Editing a minibinder against an Lrp/AsnC family regulator

Our starting design is an 87-residue helical minibinder, and its target is an Lrp/AsnC family transcriptional regulator from Phenylobacterium aquaticum, possibly just one domain of it. Every structure and every effect on binding described here comes from computer prediction, not from the laboratory.

Target: MDETVEIRKIARLTAEYMISMVGLLTQSTGMDPTDILILNAVAAANVAHLLEDPEKVGVYWSKGMTIPFEARRPITSLAISESLGLPRETCRRRIKGLVAAGLLERMPGGLMAVQERADPVLMATTYAANAQLFRKLVRKLRKHGVEV

Starting design: ETLLELFERLKRKARKDLKRARDRGDSDDAIENVFQKHSQEMVLQLGKRLKGNLEFIAELADALAEADADGADEFFAKVESIVRRHS

Predicted complex (target, then binder):
């Protein structure tokens, strides 16, 4: 298969998945897409150190466990601003609102995403819906001859 | 409204919209989108009704994660079974 054609198939089909997830999150939470992006960037950063190495996260996942809050690490608002390419003031203002809404928590070292504790039903539904949509993406990739 | 009555109402709405989409000859992708919207909403609303019941929420989430439009009736049957065990 021509690598240029394959790259374009991947780009188009993964874009469908990304758009579906953004739509799900905005409709289920009523949140602005920028706030959703910041919240999810914080959540991802909080566990990034564990996901670097299958052995680190395997302490939990091999036992069928979720990652406990105590194993997560805070992330600075500056790091979020830099990783997302957002102006520092925009990011700071949005983070202040997310903290006031109880979705982020400030602590020594930075920010922690706490939505799993704040709304566990919504988060369990969102995680399951993400799996549903990701499996659809995999099926479509295979249908179009992309090996996954 | 009881948990089972809520489920039956949500199922009726989902089946009506799926039937309408299929009758119109909508694409497979469009039909899948209708199913995904309804299945996600069903799990969310049922889960909120028993929000302190972590087992119930986990069972609904597991059913949703595997679901697609081709197996819609199987999904509804699985959710009904979960609802009846927790009613």
């Amino acid at each position: 298969m021509d690598e240029t054609v394959e790259i374009r198939k991947i780009a188009r089909l993964t874009a469908e998945y990304m758009i579906s997830m953004v739509g799900l999150l905005t409709q289920s939470t009523g949140m602005d897409p920028t706030d959703i992006l910041i919240l999810n960037a914080v959540a991802a950063a909080n566990v990034a150190h564990l996901l670097e190495d299958p052995e680190k996260v395997g302490v939990y996942w091999s036992k069928g466990m979720t990652i406990p809050f105590e194993a997560r690490r805070p992330i600075t608002s500056l790091a979020i601003s830099e990783s997302l390419g957002l102006p520092r003031e925009t990011c700071r203002r949005r983070i202040k609102g997310l903290v006031a809404a109880g979705l982020l928590e400030r602590m020594p070292g930075g920010l922690m995403a706490v939505q799993e504790r704040a709304d566990p039903v919504l988060m369990a539904t969102t995680y399951a819906a993400n799996a549903q949509l990701f499996r659809k993406l995999v099926r479509k990739l295979r249908k179009h001859g992309v090996e996954v | 409204e009881t948990l089972l009555e809520l489920f039956e109402r949500l199922k009726r709405k989902a089946r009506k919209d799926l039937k309408r989409a299929r009758d119109r000859g909508d694409s497979d992708d469009a039909i899948e989108n209708v199913f995904q919207k309804h299945s996600q909403e069903m799990v969310l609303q049922l889960g909120k009704r028993l929000k302190g019941n972590l087992e119930f929420i986990a069972e609904l989430a597991d059913a949703l994660a595997e679901a697609d439009a081709d197996g819609a009736d199987e999904f509804f049957a699985k959710v009904e079974s979960i609802v009846r065990r927790h009613s």

The binder lays its second and third helices along a target helix. Binder V43, L44, I57, A61, L64 and A65 cover a largely nonpolar stretch from target V121 to A129. Further along, binder S39, Q40 and the backbone of A67 hydrogen-bond to target Q132, while binder N33, D68 and D29 meet target K136, R139 and K140, respectively.

Does A65S improve the binder's fit to the target? Prediction: no, binding is about the same. In the binder's third helix, serine rests on target A128 as alanine does and adds hydrogen bonding to target R135. Perhaps that merely replaces bonding to water. The starting design stays.

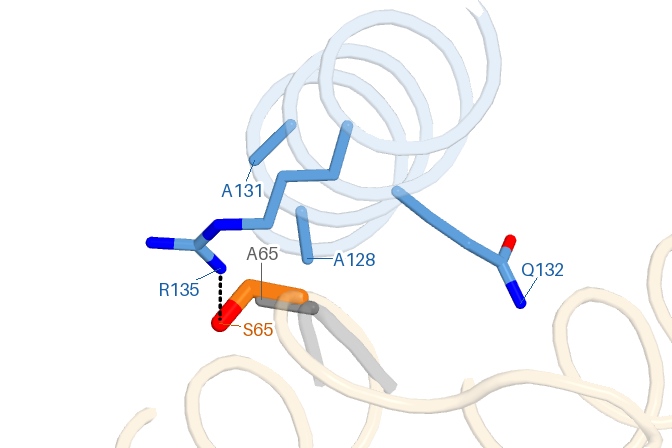
A65S beside target A128, A131, Q132 and R135, with the old side chain gray, the new one orange and the target's residues blue. In every panel, a dashed line is a polar contact in that particular model; only those that persist from model to model count as bonds in the text.

Suppose we introduce S39L. What happens to binding? Prediction: it weakens greatly. Serine, in the binder's second helix, hydrogen-bonds to target Q132; with leucine, the complex cannot be placed with confidence. A bulkier side chain with no hydroxyl probably suits this polar spot poorly.

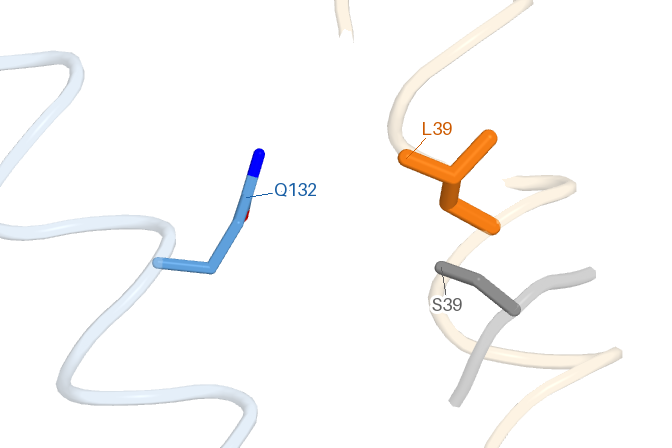
S39L near target Q132.

Would the binder bind better or worse after K48R/A65S? Prediction: better. Lysine 48, in the second helix, only grazes target V121, whereas arginine lies against it and forms a salt bridge with target D119. Binder S65 keeps the contact with target A128, and its backbone bonds to target R135. Since A65S alone changes little, the arginine's longer reach is the likely cause. Both edits carry forward into the best design so far.

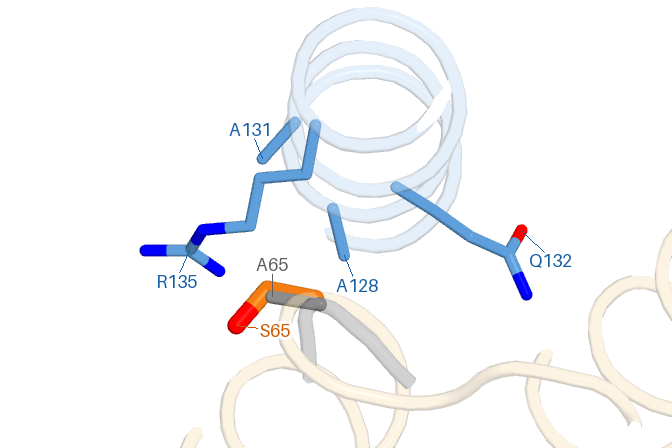
The A65S edit beside target A128, A131, Q132 and R135.

Does I57V weaken the interaction? Prediction: no, it is essentially unaffected. In the third helix, valine meets target V121 just as isoleucine does, and binder L44 now touches V121 too. The extra carbon seems dispensable, but I57 stays.

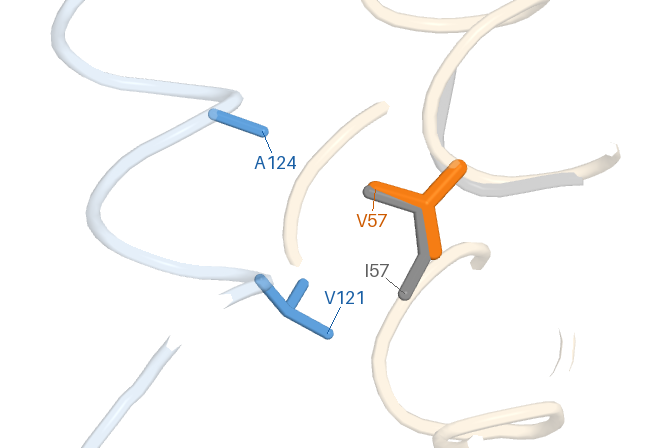
I57V near target V121 and A124.

Can you tell me whether G47L weakens or strengthens the binder's grip? Prediction: it weakens it. Glycine, in the second helix, scarcely reaches target V121. Leucine does, but binder R48 and I57 lose their hold on V121, and binder V43 leaves target T125. The added bulk probably props the surfaces apart.

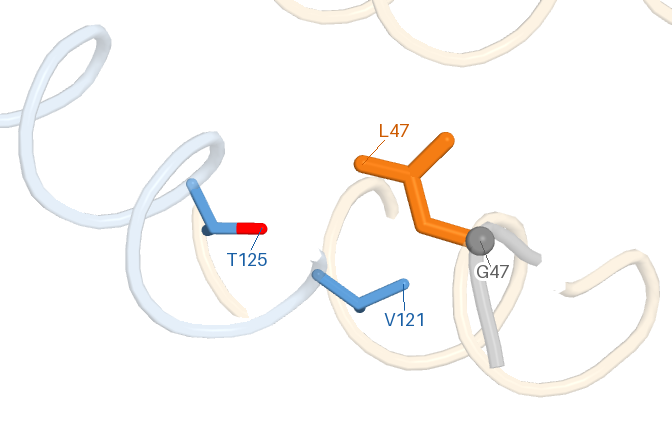
G47L near target V121 and T125.

Is L64V a good idea or a bad one for binding? Prediction: a bad one, with a large drop. Leucine reaches from the third helix to target A128 and A129. Valine loses A129, although its backbone bonds to target Q132. Alanines offer a low surface, and the shorter valine probably leaves a gap above it.

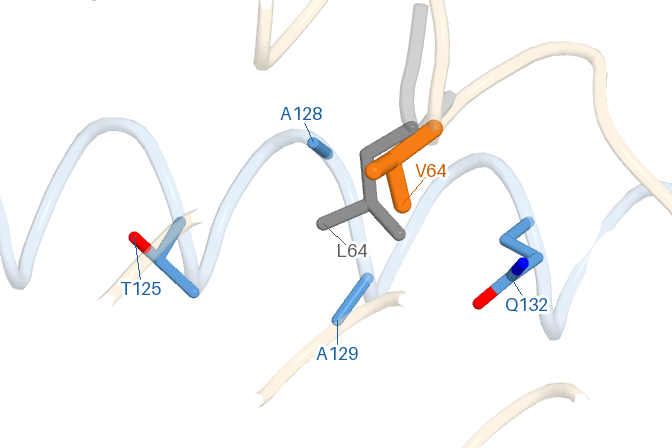
L64V among target T125, A128, A129 and Q132.

Does S65D make the two surfaces more complementary? Prediction: no, binding worsens. Aspartate forms a salt bridge with target R135 and a backbone bond with target Q132, and binder E66 settles against R135. But serine's packing on target A128 and its backbone bond to R135 are gone. With alanine and serine both tolerated, this position seems to prefer something small and uncharged.

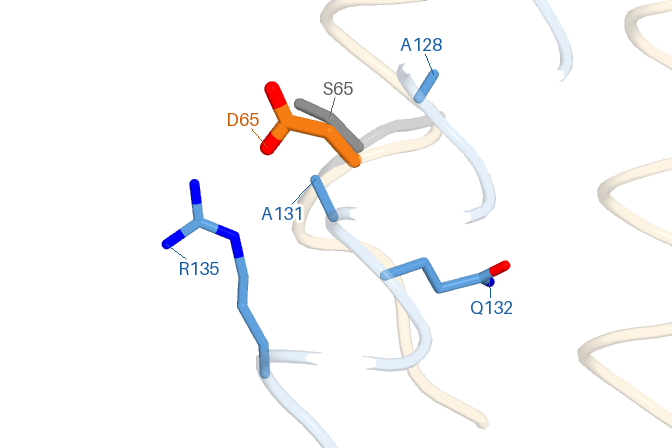
S65D beside target A128, A131, Q132 and R135.

Suppose we make N33Q/L44V, both in the second helix. How does binding respond? Prediction: it falls sharply. Asparagine 33 hydrogen-bonds to target K136, while the longer glutamine finds no lasting partner. Leucine 44 covers target L122 and T125, while valine reaches only T125. Binder D68 gains packing on target R139, but either loss, or both, could outweigh that.

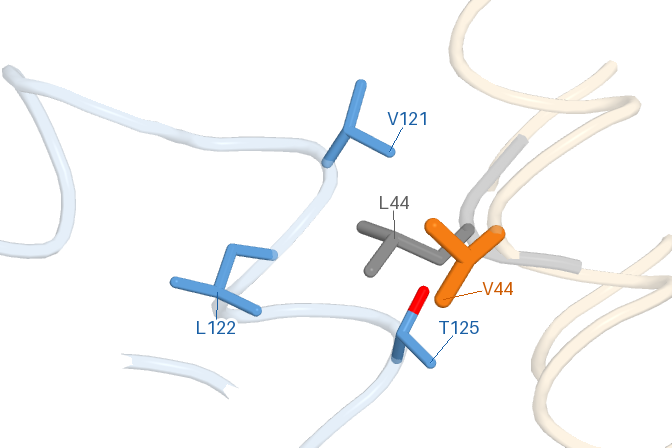
The L44V edit near target V121, L122 and T125.

Would binding be better or worse after R48Y? Prediction: neither, it should be similar. Tyrosine trades arginine's salt bridge with target D119 for a hydrogen bond and lies against both D119 and V121; binder D68 also packs against target R139. Reach and a polar tip may matter more at position 48 than positive charge. R48 stays.

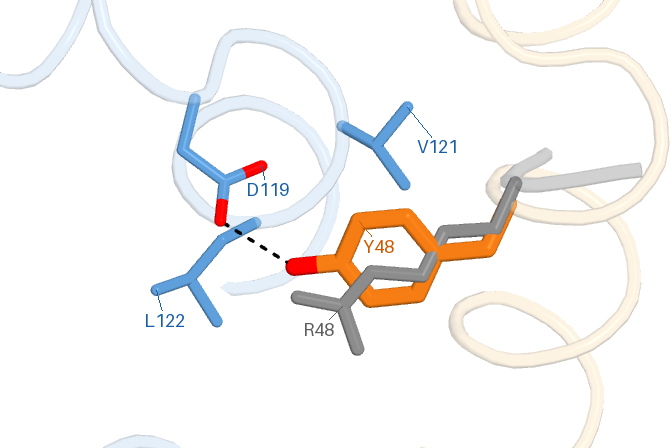
R48Y near target D119, V121 and L122.

Does G47R/D68Q weaken the interaction? Prediction: yes, severely. Beforehand, binder G47 just brushes target V121, and D68, in the loop after the third helix, forms a salt bridge with target R139. Afterwards there is no reliable bound arrangement to inspect. Crowding at 47 would fit the leucine result, but removing the charge at 68 may also contribute.

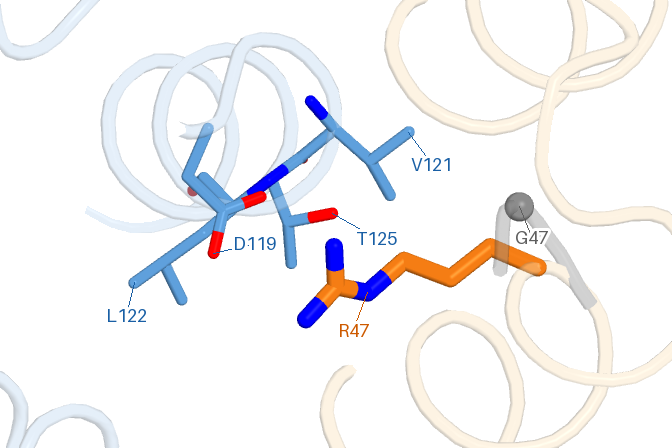
The G47R edit near target D119, V121, L122 and T125.

Would you say E66K weakens or strengthens the grip? Prediction: neither, it is essentially unchanged. At the end of the third helix, glutamate and lysine alike only skim target R135, which may be why reversing the charge matters so little. E66 stays.

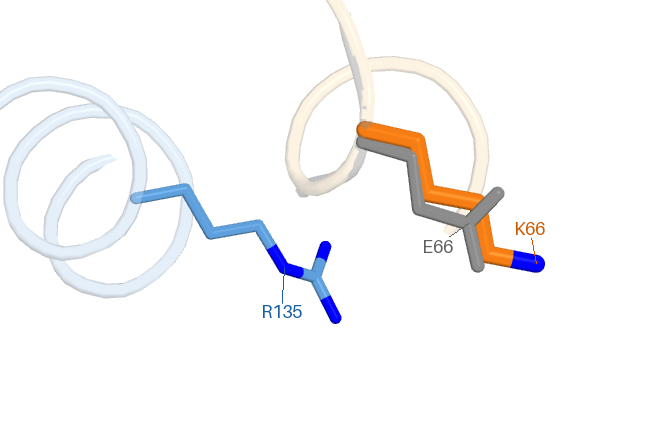
E66K near target R135.

And F35I, good idea or bad? Prediction: bad, binding drops. Phenylalanine, in the second helix, hardly meets target Q132, and isoleucine has no persistent target contact. So small a change in contact does not explain the result; the ring may support the binder's own fold.

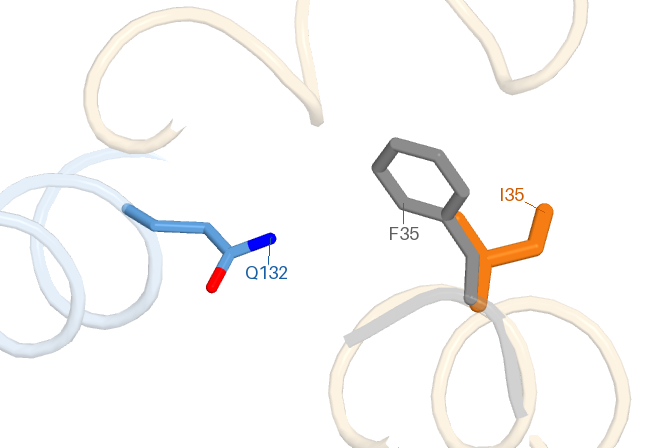
F35I near target Q132.

Does R48D/D68E improve the fit at the interface? Prediction: no, binding is much worse. Aspartate 48 loses the salt bridge with target D119 and only grazes target V121, while glutamate 68 preserves the bridge to target R139. A short acid near the acidic D119 is the natural suspect, though neither edit is tested alone.

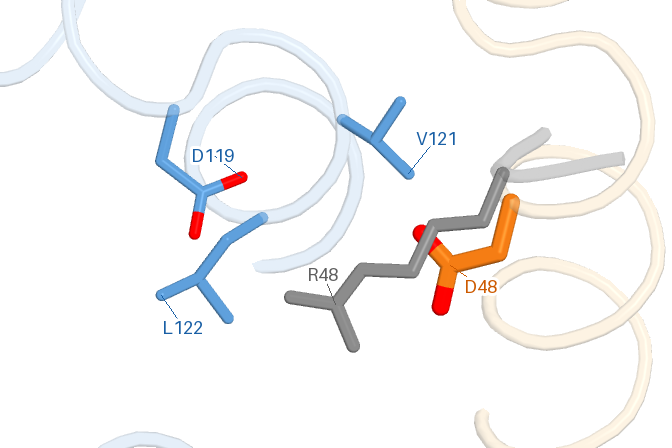
The R48D edit near target D119, V121 and L122.

Suppose we try R48K/L64Y. What becomes of binding? Prediction: it weakens greatly. Lysine 48 gives up the bridge to target D119 and most of the contact with V121. Tyrosine 64 keeps leucine's contacts with target A128 and A129, and also presses on Q132 and bonds to it through the backbone. Meanwhile binder S39 and Q40 lose their bonds to Q132, and Q40 leaves A129. The ring may crowd its neighbours, but losing the arginine probably costs something too.

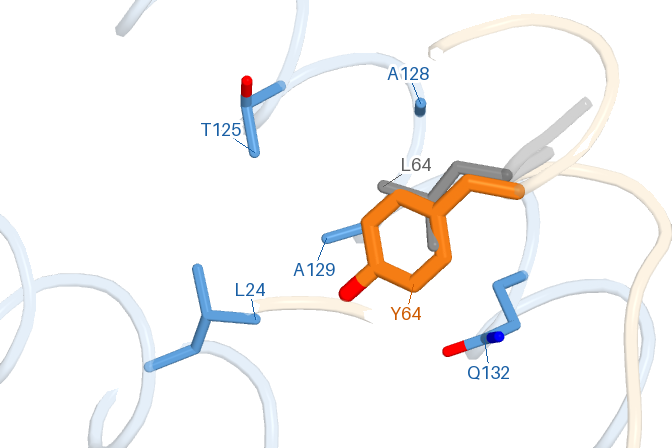
The L64Y edit among target L24, T125, A128, A129 and Q132.

Would the binder do better or worse after E66L/A67F? Prediction: far worse. Leucine 66, like glutamate, only skims target R135. In the adjoining loop, alanine 67 bonds through its backbone to target Q132, and phenylalanine loses that bond. The large ring may displace the loop, although the edits cannot be judged separately.

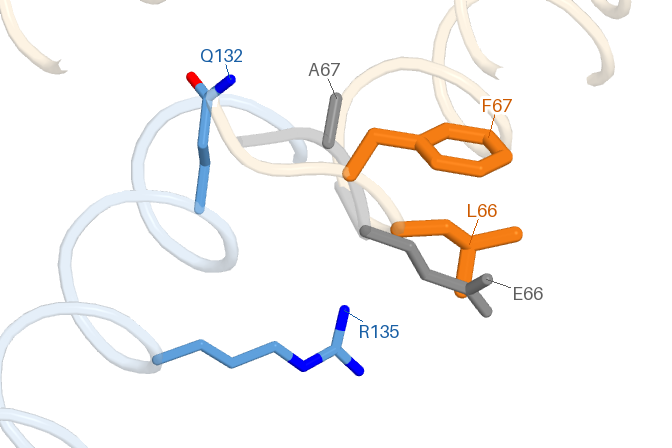
E66L/A67F near target Q132 and R135.

Does E66Y weaken the interaction? Prediction: no, it tightens. Where glutamate hardly reaches target R135, tyrosine lies against it and hydrogen-bonds to it. A broad ring with a polar tip plausibly suits arginine's flat end in a way that glutamate, lysine and leucine do not here. This edit is kept.

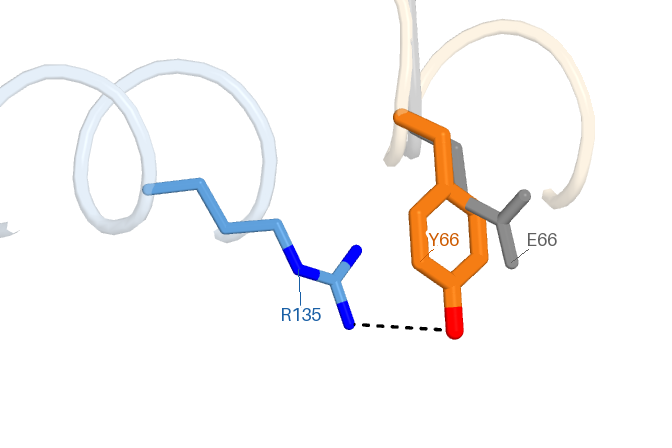
E66Y near target R135.

The best design overall is therefore K48R/A65S/E66Y, with a confidently modelled interface and better predicted binding than the start.

Final design: ETLLELFERLKRKARKDLKRARDRGDSDDAIENVFQKHSQEMVLQLGRRLKGNLEFIAELADALSYADADGADEFFAKVESIVRRHS

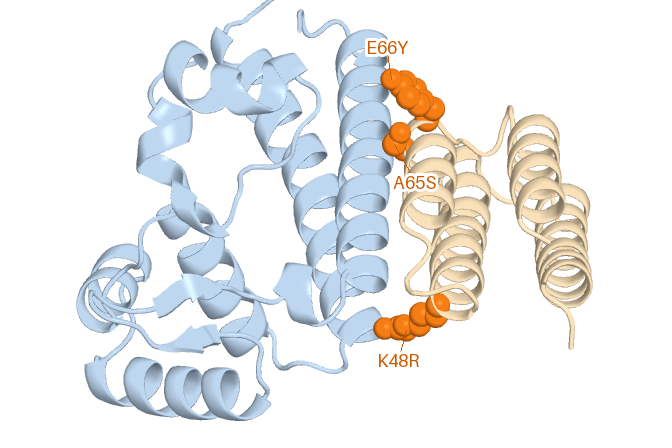
The whole final complex, with the target pale blue, the binder pale orange and the side chains that differ from the start as orange spheres.

What, then, does this target want from a binder? The predictions favor close nonpolar cover from target V121 to A129: leucine at binder 64 and probably 44, valine retained at 43, and isoleucine or valine at 57. Around target Q132, they favor preserving the hydrogen bonds from binder S39, Q40 and the backbone of A67. At the edges, they favor arginine or tyrosine at binder 48 for target D119 and V121, and tyrosine at binder 66 for target R135. The best design also retains binder N33, D68 and D29 opposite the target's basic K136, R139 and K140.

The predictions argue against bulk at binder 39 and 47, shortening L64, aspartate at 65 and replacing F35 with isoleucine. From paired edits only, they also caution against an acid at 48 and large rings at 64 or 67. A new contact is most promising when it leaves the existing ones in place.